Redesigning an antibody Fv against a bacterial nucleotidyltransferase

The landmark of this site is a phenylalanine near the end of a helix, with a proline-bearing loop just after it and a short strand nearby. It belongs to our target, a bacterial nucleotidyltransferase family protein. Every structure and outcome here comes from computation, and none is measured.

Target sequence: MALQADFRDLLEVFDEEGVEYLLIGGYAVAFHARPRMTKDLDLWIAASATNRSRVERALVRFGAPSKIIETFRGAAIDEIVYIGSPPVRVDLLQQIPGIEFEEAYGRRLAGQWEGVPVSVISREDLIRAKRAAGRPQDLLDAEILEKLG

Starting Fv: VH: DVQLQESGPSLVKPSQTLSLTCSVTGDSVTSDKWSWIRKFPGNRLEYMGYVILEGLTLYNPSLKSRISITRDTSKNQYYLDLNSVTTEDTATYYCANLRNGYWGQGTLVTVSA VL: DIVLTQSPATLSVTPGNSVSLSCRASQSVRGLFHWYQQKSHESPRLLIKYANELHSGIPSRFRGRGRGTRFRLSINSVETEDFGMYFCQQSWSAYKTFGGGTKLEIK

The predicted pose of the binder on its target:
Amino acid sequence: MALQADFRDLLEVFDEEGVEYLLIGGYAVAFHARPRMTKDLDLWIAASATNRSRVERALVRFGAPSKIIETFRGAAIDEIVYIGSPPVRVDLLQQIPGIEFEEAYGRRLAGQWEGVPVSVISREDLIRAKRAAGRPQDLLDAEILEKLG
Amino acid sequence: DVQLQESGPSLVKPSQTLSLTCSVTGDSVTSDKWSWIRKFPGNRLEYMGYVILEGLTLYNPSLKSRISITRDTSKNQYYLDLNSVTTEDTATYYCANLRNGYWGQGTLVTVSA
Amino acid sequence: DIVLTQSPATLSVTPGNSVSLSCRASQSVRGLFHWYQQKSHESPRLLIKYANELHSGIPSRFRGRGRGTRFRLSINSVETEDFGMYFCQQSWSAYKTFGGGTKLEIK
Repeated sequence: MALQADFRDLLEVFDEEGVEYLLIGGYAVAFHARPRMTKDLDLWIAASATNRSRVERALVRFGAPSKIIETFRGAAIDEIVYIGSPPVRVDLLQQIPGIEFEEAYGRRLAGQWEGVPVSVISREDLIRAKRAAGRPQDLLDAEILEKLG
Repeated sequence: DVQLQESGPSLVKPSQTLSLTCSVTGDSVTSDKWSWIRKFPGNRLEYMGYVILEGLTLYNPSLKSRISITRDTSKNQYYLDLNSVTTEDTATYYCANLRNGYWGQGTLVTVSA
Repeated sequence: DIVLTQSPATLSVTPGNSVSLSCRASQSVRGLFHWYQQKSHESPRLLIKYANELHSGIPSRFRGRGRGTRFRLSINSVETEDFGMYFCQQSWSAYKTFGGGTKLEIK
């Protein structure tokens, strides 16, 4: 039962700090198309210095270990920052292939996770990103997103 | 065999909260999208929203300040709360799994003083 | 919102004849488009999913076609149990919408 609570708590602090992000990955596929087994919470964050400062403040309030916060501070734009471990792992990304954050953010959907606002990538942008990534699971996800819902 | 059944009051006073329960048998409320839909007098259907996975929801923008959809996995139920109702919320309310075509029987809720 | 416009509003038919119902979307919904039947005092019944896939247990006299913004439901040789309301629904947008309905009634 702590699984939803940890994700919800992080998203709540992100919302309170005004973090700009998009829910992507398996949860976004489930949001648009149909549920599938997924354990990681994948969040694409804006890479601006302002937004990175918001993320750092949010991680402090969330209670993330200082080592994780230091890793985030030092992360290159193409590095994924992992918080926690399965089944309660959050992946923070600063870029994804095939699309720019600001454009995708402008097309975001407003979801909620147990009352906490959550920004979700649009179906079309998720399809674009999955096709650009091109891994077998990504191409399967793109097919699901194009044909099911 | 999947079955859905709505339960709750049939009469609600204006400004109160309309609360409904959907009981699901034959499937888990965490395995798919679980929706609330309502049908107004005059046969207009309105999609209200859904809950999925560990409680991720999406609401019709016209309702998002008033609507809450939650679930209880231990009881295999999901719920609709609609705040601050008016007579315009009088409708038949359905719970549904749209992907598989499963619908509850529907429950008429009348909002009147 | 993606608006679905159904036509005609009412369609009168003698059993044994064939009919076609139309639904137009205000923007493309690709193939994520579905048809329902609803009889008085019953819940909606899924007939066609994804524009042209017959749902389990639905008679083959029902046929769906279309993609994008224009969709049709055909009923070959209408039977007495087919009378009632028919609704279209799109699921391309997360904000799902229904059409206003077509009433199929006996002539």

Numbering runs sequentially along each chain. That phenylalanine is target F31, and the heavy chain covers it, the P35 loop and the strand around Q112. The light chain meets target R123, E124 and the C-terminal stretch ending at G149. Each step is compared with the baseline, meaning the best design so far.

Step 1. The change is heavy-chain L to M at position 56, where the CDR-H2 leucine rests against target F31. Should it be adopted, the target is predicted to be held more tightly, so it enters the baseline. Methionine keeps F31 and also reaches target W113, although heavy-chain E54 loses its packing against that tryptophan. A longer, flexible side chain probably spans the aromatic rings more easily than a branched one.

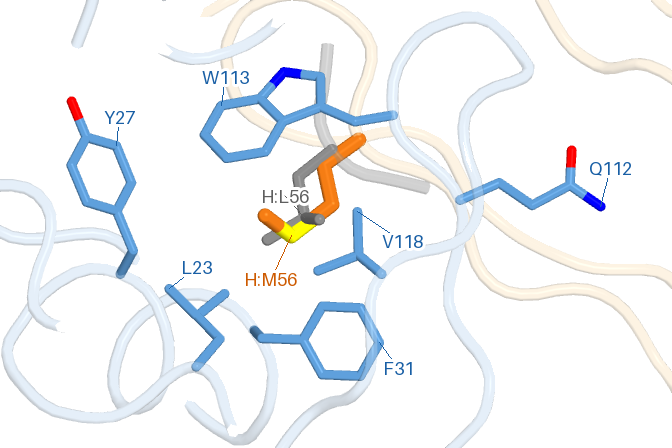
Heavy-chain L to M at position 56, with the old side chain gray, the new one orange and target residues, including Y27, F31 and W113, blue. Each close-up shows one of several predicted models, with close polar atoms joined by dashes; the text counts only contacts that most of the models share.

Step 2. Next comes heavy-chain L to V at position 58, another leucine touching target F31. The modelled binder takes to the target about as readily as before, and the baseline stands. Valine contacts both F31 and target L109, so a smaller hydrophobic group seems adequate here without offering an advantage.

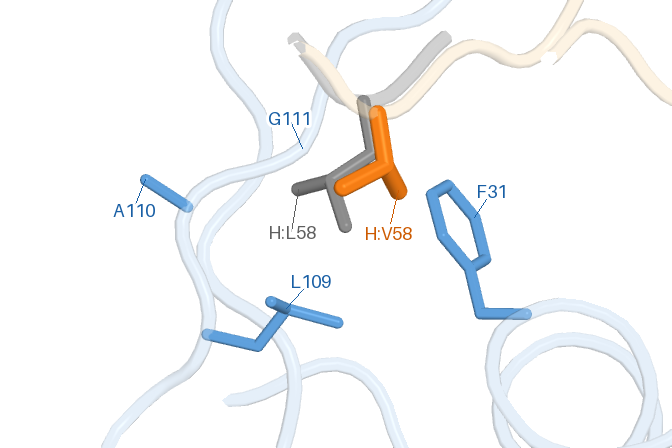
Heavy-chain L to V at position 58, beside target F31 and L109.

Step 3. Two heavy-chain changes come together: L to M at position 53 and R to Q at position 99. The leucine lies against target Y27 and A30, while the CDR-H3 arginine sits against target R34. If you make both, predicted binding goes up, and both are carried forward. M53 shifts to target P35, and Q99 only grazes target A33 and R34. Relief of repulsion between the arginines is a plausible reason, but the pairing prevents crediting either change alone.

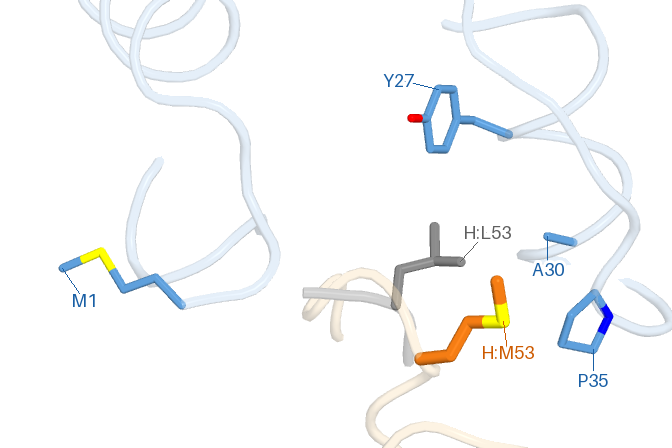
Heavy-chain L to M at position 53, near target Y27, A30 and P35.

Step 4. Here we have heavy-chain I to M at position 52, whose isoleucine touches target A30. If this goes ahead, the baseline is expected to be outperformed, so M52 is kept. It contacts target A30, F31 and P35, while heavy-chain K33 trades a hydrogen bond to the target H32 backbone for one to A30. The unbranched side chain likely fits more snugly where the helix turns into the loop.

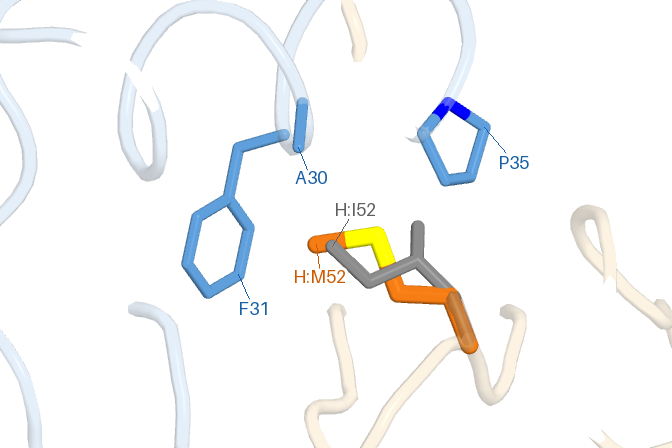
Heavy-chain I to M at position 52, among target A30, F31 and P35.

Step 5. Take heavy-chain Y to Q at position 59, where the ring lies against target Q112. In this model, the change appears to leave the binder worse at binding, and it is dropped. Glutamine makes only glancing contact with target A110 and Q112, and light-chain R30 loses its salt bridge to target E124. The broad ring probably gives Q112 a resting surface that a slender polar side chain cannot.

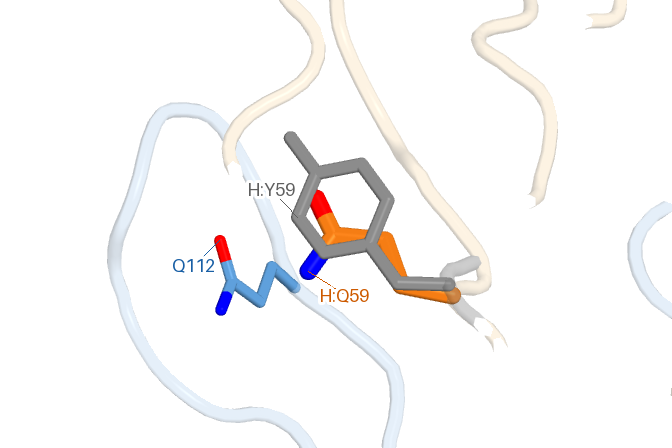
Heavy-chain Y to Q at position 59, next to target Q112.

Step 6. In CDR-L3, the changes are light-chain S to Y at position 91 and W to Y at position 92. Both original residues hydrogen-bond through their backbones to target R123. The serine also bonds to the target G149 backbone, and the tryptophan covers target R123, E124, I127 and E146. The prediction is a looser binder, so neither change stays. Y91 leans on L148 and G149 without the G149 hydrogen bond, while Y92 bonds to E124 but gives up I127 and E146. Lost coverage, the lost bond or both may outweigh the gains.

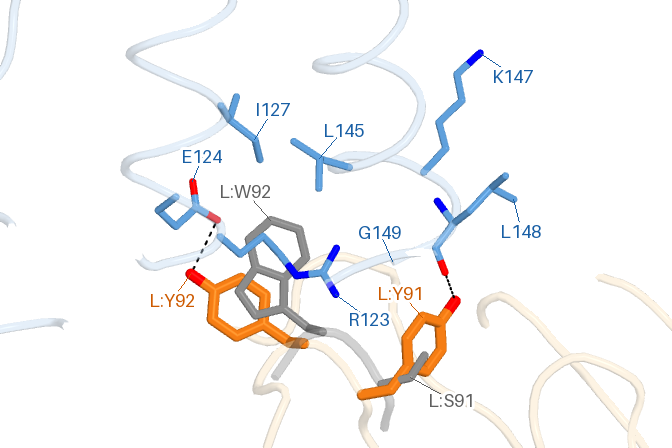
Light-chain S to Y at position 91 and W to Y at position 92, near target R123, E124, I127, L148 and G149.

Step 7. This pair is light-chain R to H at position 30 and Y to M at position 50. The arginine forms salt bridges with target E124 and E146, and the tyrosine sits against target L148. Should both be adopted, the predicted grip is far weaker, so the baseline remains. H30 finds no lasting partner, and M50 touches target K147 instead of L148. Histidine is shorter and mostly neutral, making it a poor match for the glutamates, though the lost tyrosine could matter too.

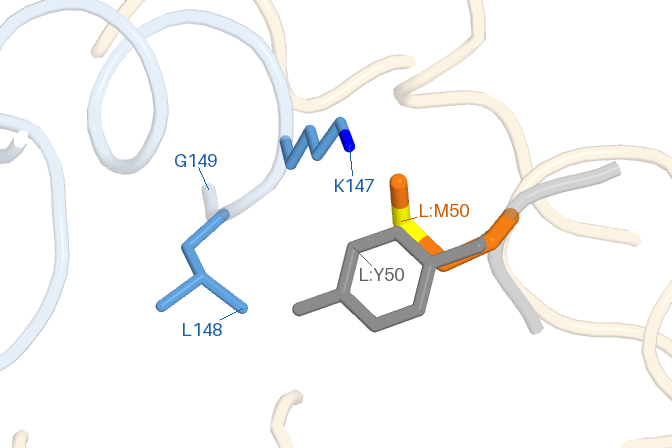
Light-chain Y to M at position 50, beside target K147, L148 and G149.

Step 8. Now consider heavy-chain L to S at position 58, where the leucine currently contacts target L109. The modelled binder engages the target far less readily, and leucine stays. Serine touches target F31 but not L109, and heavy-chain M56 loses a contact with target Y27. Since valine is tolerated in step 2, the likely requirement is some hydrophobic bulk, which a small polar serine lacks.

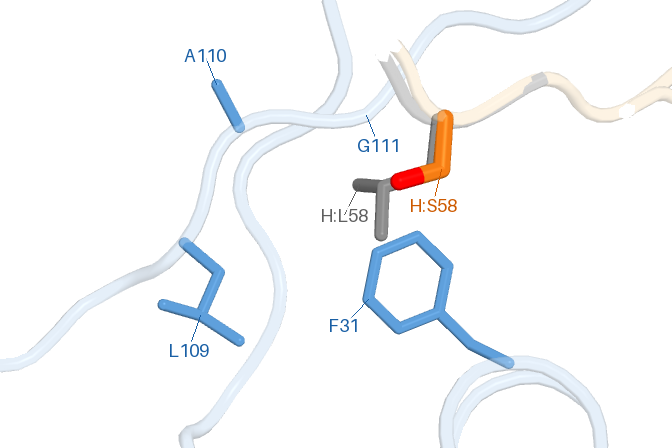
Heavy-chain L to S at position 58, near target F31 and L109.

Step 9. Heavy-chain T to I at position 57 comes with light-chain Y to I at position 50. The threonine makes a backbone-to-backbone hydrogen bond with target Q112, and the tyrosine contacts target L148. If you make these changes, computed binding falls sharply, so both are discarded. I57 preserves the backbone bond, but I50 leaves L148 and merely brushes target K147. Light-chain R30 also ends up near the like charge of target R131. Both this step and step 7 remove light-chain Y50, which suggests the ring matters, although neither isolates it.

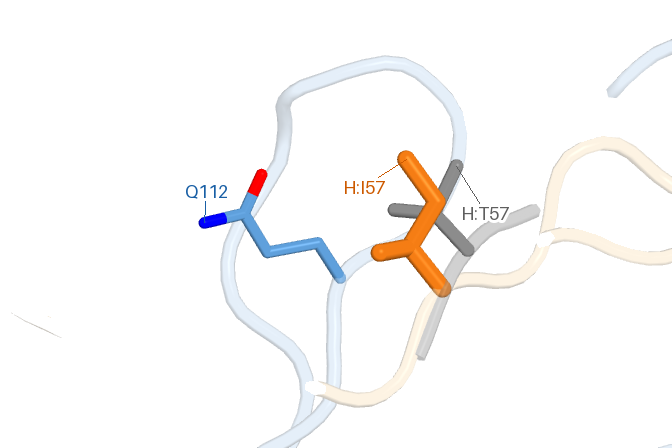
Heavy-chain T to I at position 57, alongside target Q112.

Step 10. The heavy-chain changes are M to L at position 53 and Q to L at position 99. At this point M53 touches target Y27 and P35, and Q99 touches target R34. If they go ahead, the baseline is predicted to be roughly matched, so it is retained. L53 keeps only P35, while L99 contacts R34 and target G149. This fits the idea that removing arginine is what helps in step 3, though the present changes could also offset each other.

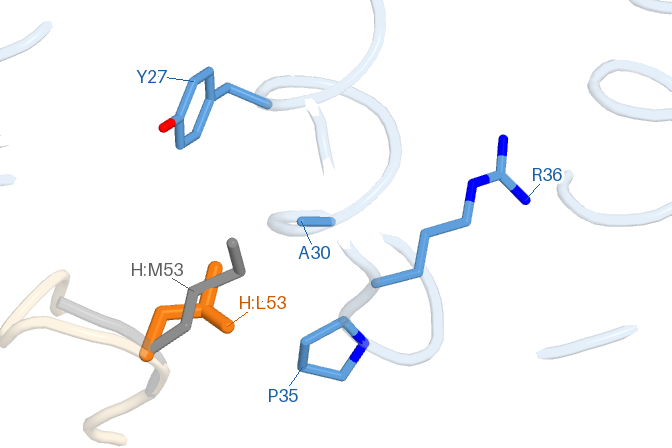
Heavy-chain M to L at position 53, near target Y27, A30 and P35.

Step 11. The change is light-chain L to I at position 32, a CDR-L1 residue against target K147 and L148. In this model, the binder appears about as good as before, and leucine remains. Isoleucine keeps those contacts and adds target G149, while light-chain S91 loses its hydrogen bond to G149. Either isomer seems to provide a suitable nonpolar surface.

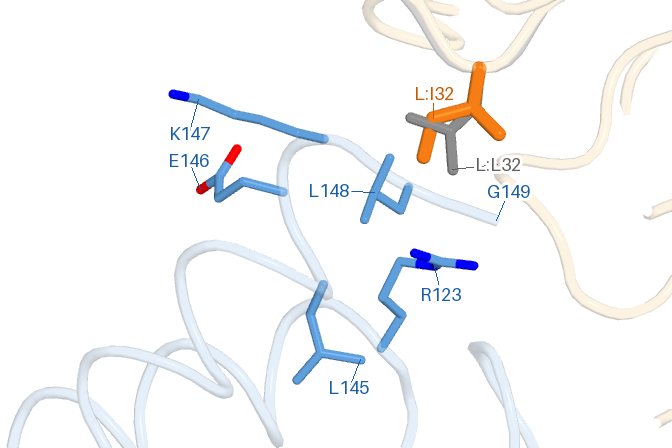
Light-chain L to I at position 32, against target K147, L148 and G149.

Step 12. Try heavy-chain G to V at position 55, where glycine forms a backbone-to-backbone hydrogen bond with target E114. The computed verdict is a looser binder, and glycine stays. Valine preserves the bond and adds contact with E114, though the light-chain S91 bond to target G149 disappears. That bond also goes in step 11 without evident cost, so the contacts explain little. Valine may strain a turn that suits glycine.

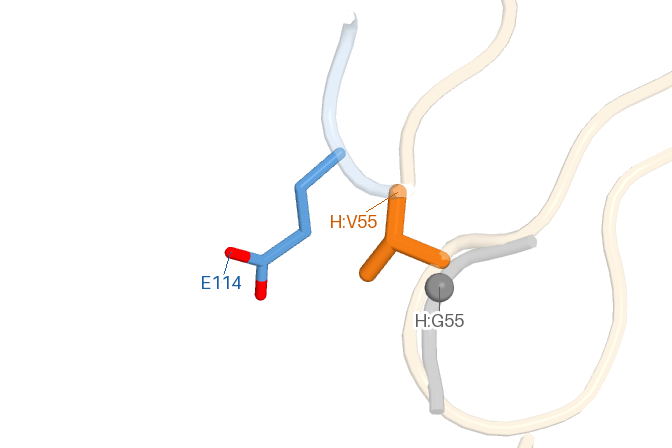
Heavy-chain G to V at position 55, beside target E114.

Step 13. Next is heavy-chain K to M at position 33. This CDR-H1 lysine hydrogen-bonds to the backbone of target A30, F31 and A33 and lies against P35. Should methionine be adopted, the target is expected to be held more weakly, so it is set aside. M33 only skims F31. Backbone carbonyls at the end of a helix welcome a positive hydrogen-bond donor, and losing that probably explains the decline.

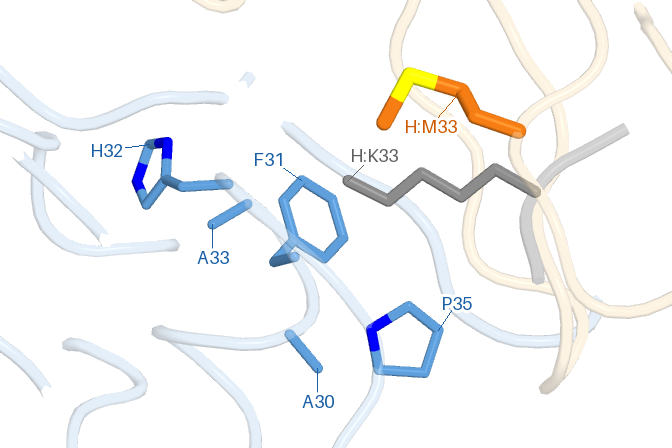
Heavy-chain K to M at position 33, near target A30, F31, A33 and P35.

Step 14. Heavy-chain K to V at position 33 is paired with heavy-chain Q to E at position 99. The lysine has the backbone bonds just described, and the glutamine touches target R34. The modelled binder engages the target less readily, and neither change is kept. V33 retains only target P35, while E99 forms a salt bridge with R34. Given step 13, the missing lysine is the likelier cause, and the value of E99 alone stays unknown.

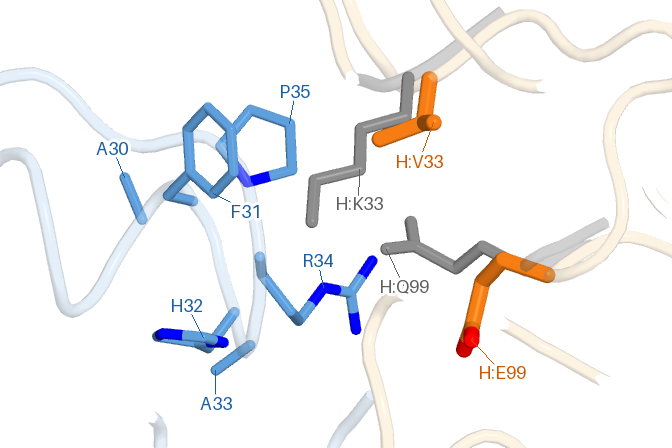
Heavy-chain K to V at position 33 and Q to E at position 99, around target A30, F31, A33, R34 and P35.

The best design overall is the one from step 4, carrying heavy-chain M52, M53, M56 and Q99 with the original light chain. It is predicted to bind far better than the start, and its modelled interface is a confident one.

Final Fv: VH: DVQLQESGPSLVKPSQTLSLTCSVTGDSVTSDKWSWIRKFPGNRLEYMGYVMMEGMTLYNPSLKSRISITRDTSKNQYYLDLNSVTTEDTATYYCANLQNGYWGQGTLVTVSA VL: DIVLTQSPATLSVTPGNSVSLSCRASQSVRGLFHWYQQKSHESPRLLIKYANELHSGIPSRFRGRGRGTRFRLSINSVETEDFGMYFCQQSWSAYKTFGGGTKLEIK

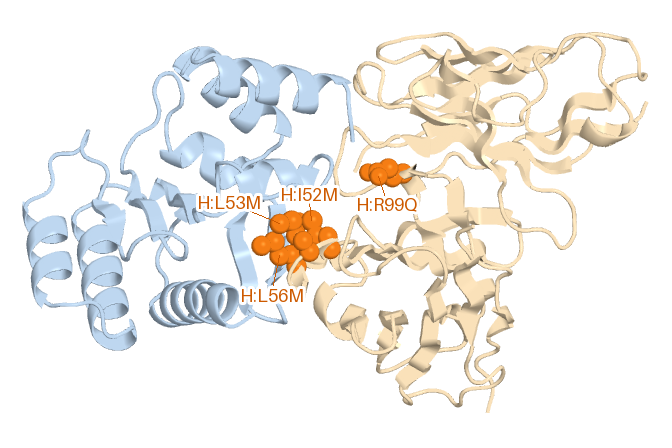
The whole final complex, with the target pale blue, the binder pale orange and side chains that differ from the start as orange spheres.

So what does this target want? The predictions favor flexible hydrophobic side chains at heavy-chain 52 and 56, covering target Y27, F31, P35 and W113, plus lysine at heavy-chain 33 to meet the end of the helix. Along the target strand, they favor heavy-chain glycine at 55, leucine or valine at 58 and tyrosine at 59. Heavy-chain 53 and 99 look more permissive, although a neutral residue appears preferable to arginine beside target R34.

On the light chain, leucine or isoleucine serves at 32. Paired changes tentatively support keeping R30 for the target's glutamates, Y50 against target L148, and S91 and W92 near target R123. The predictions argue against a small polar residue at heavy-chain 58, a branched one at heavy-chain 55, and giving up established hydrogen bonds or aromatic coverage just to add a contact elsewhere.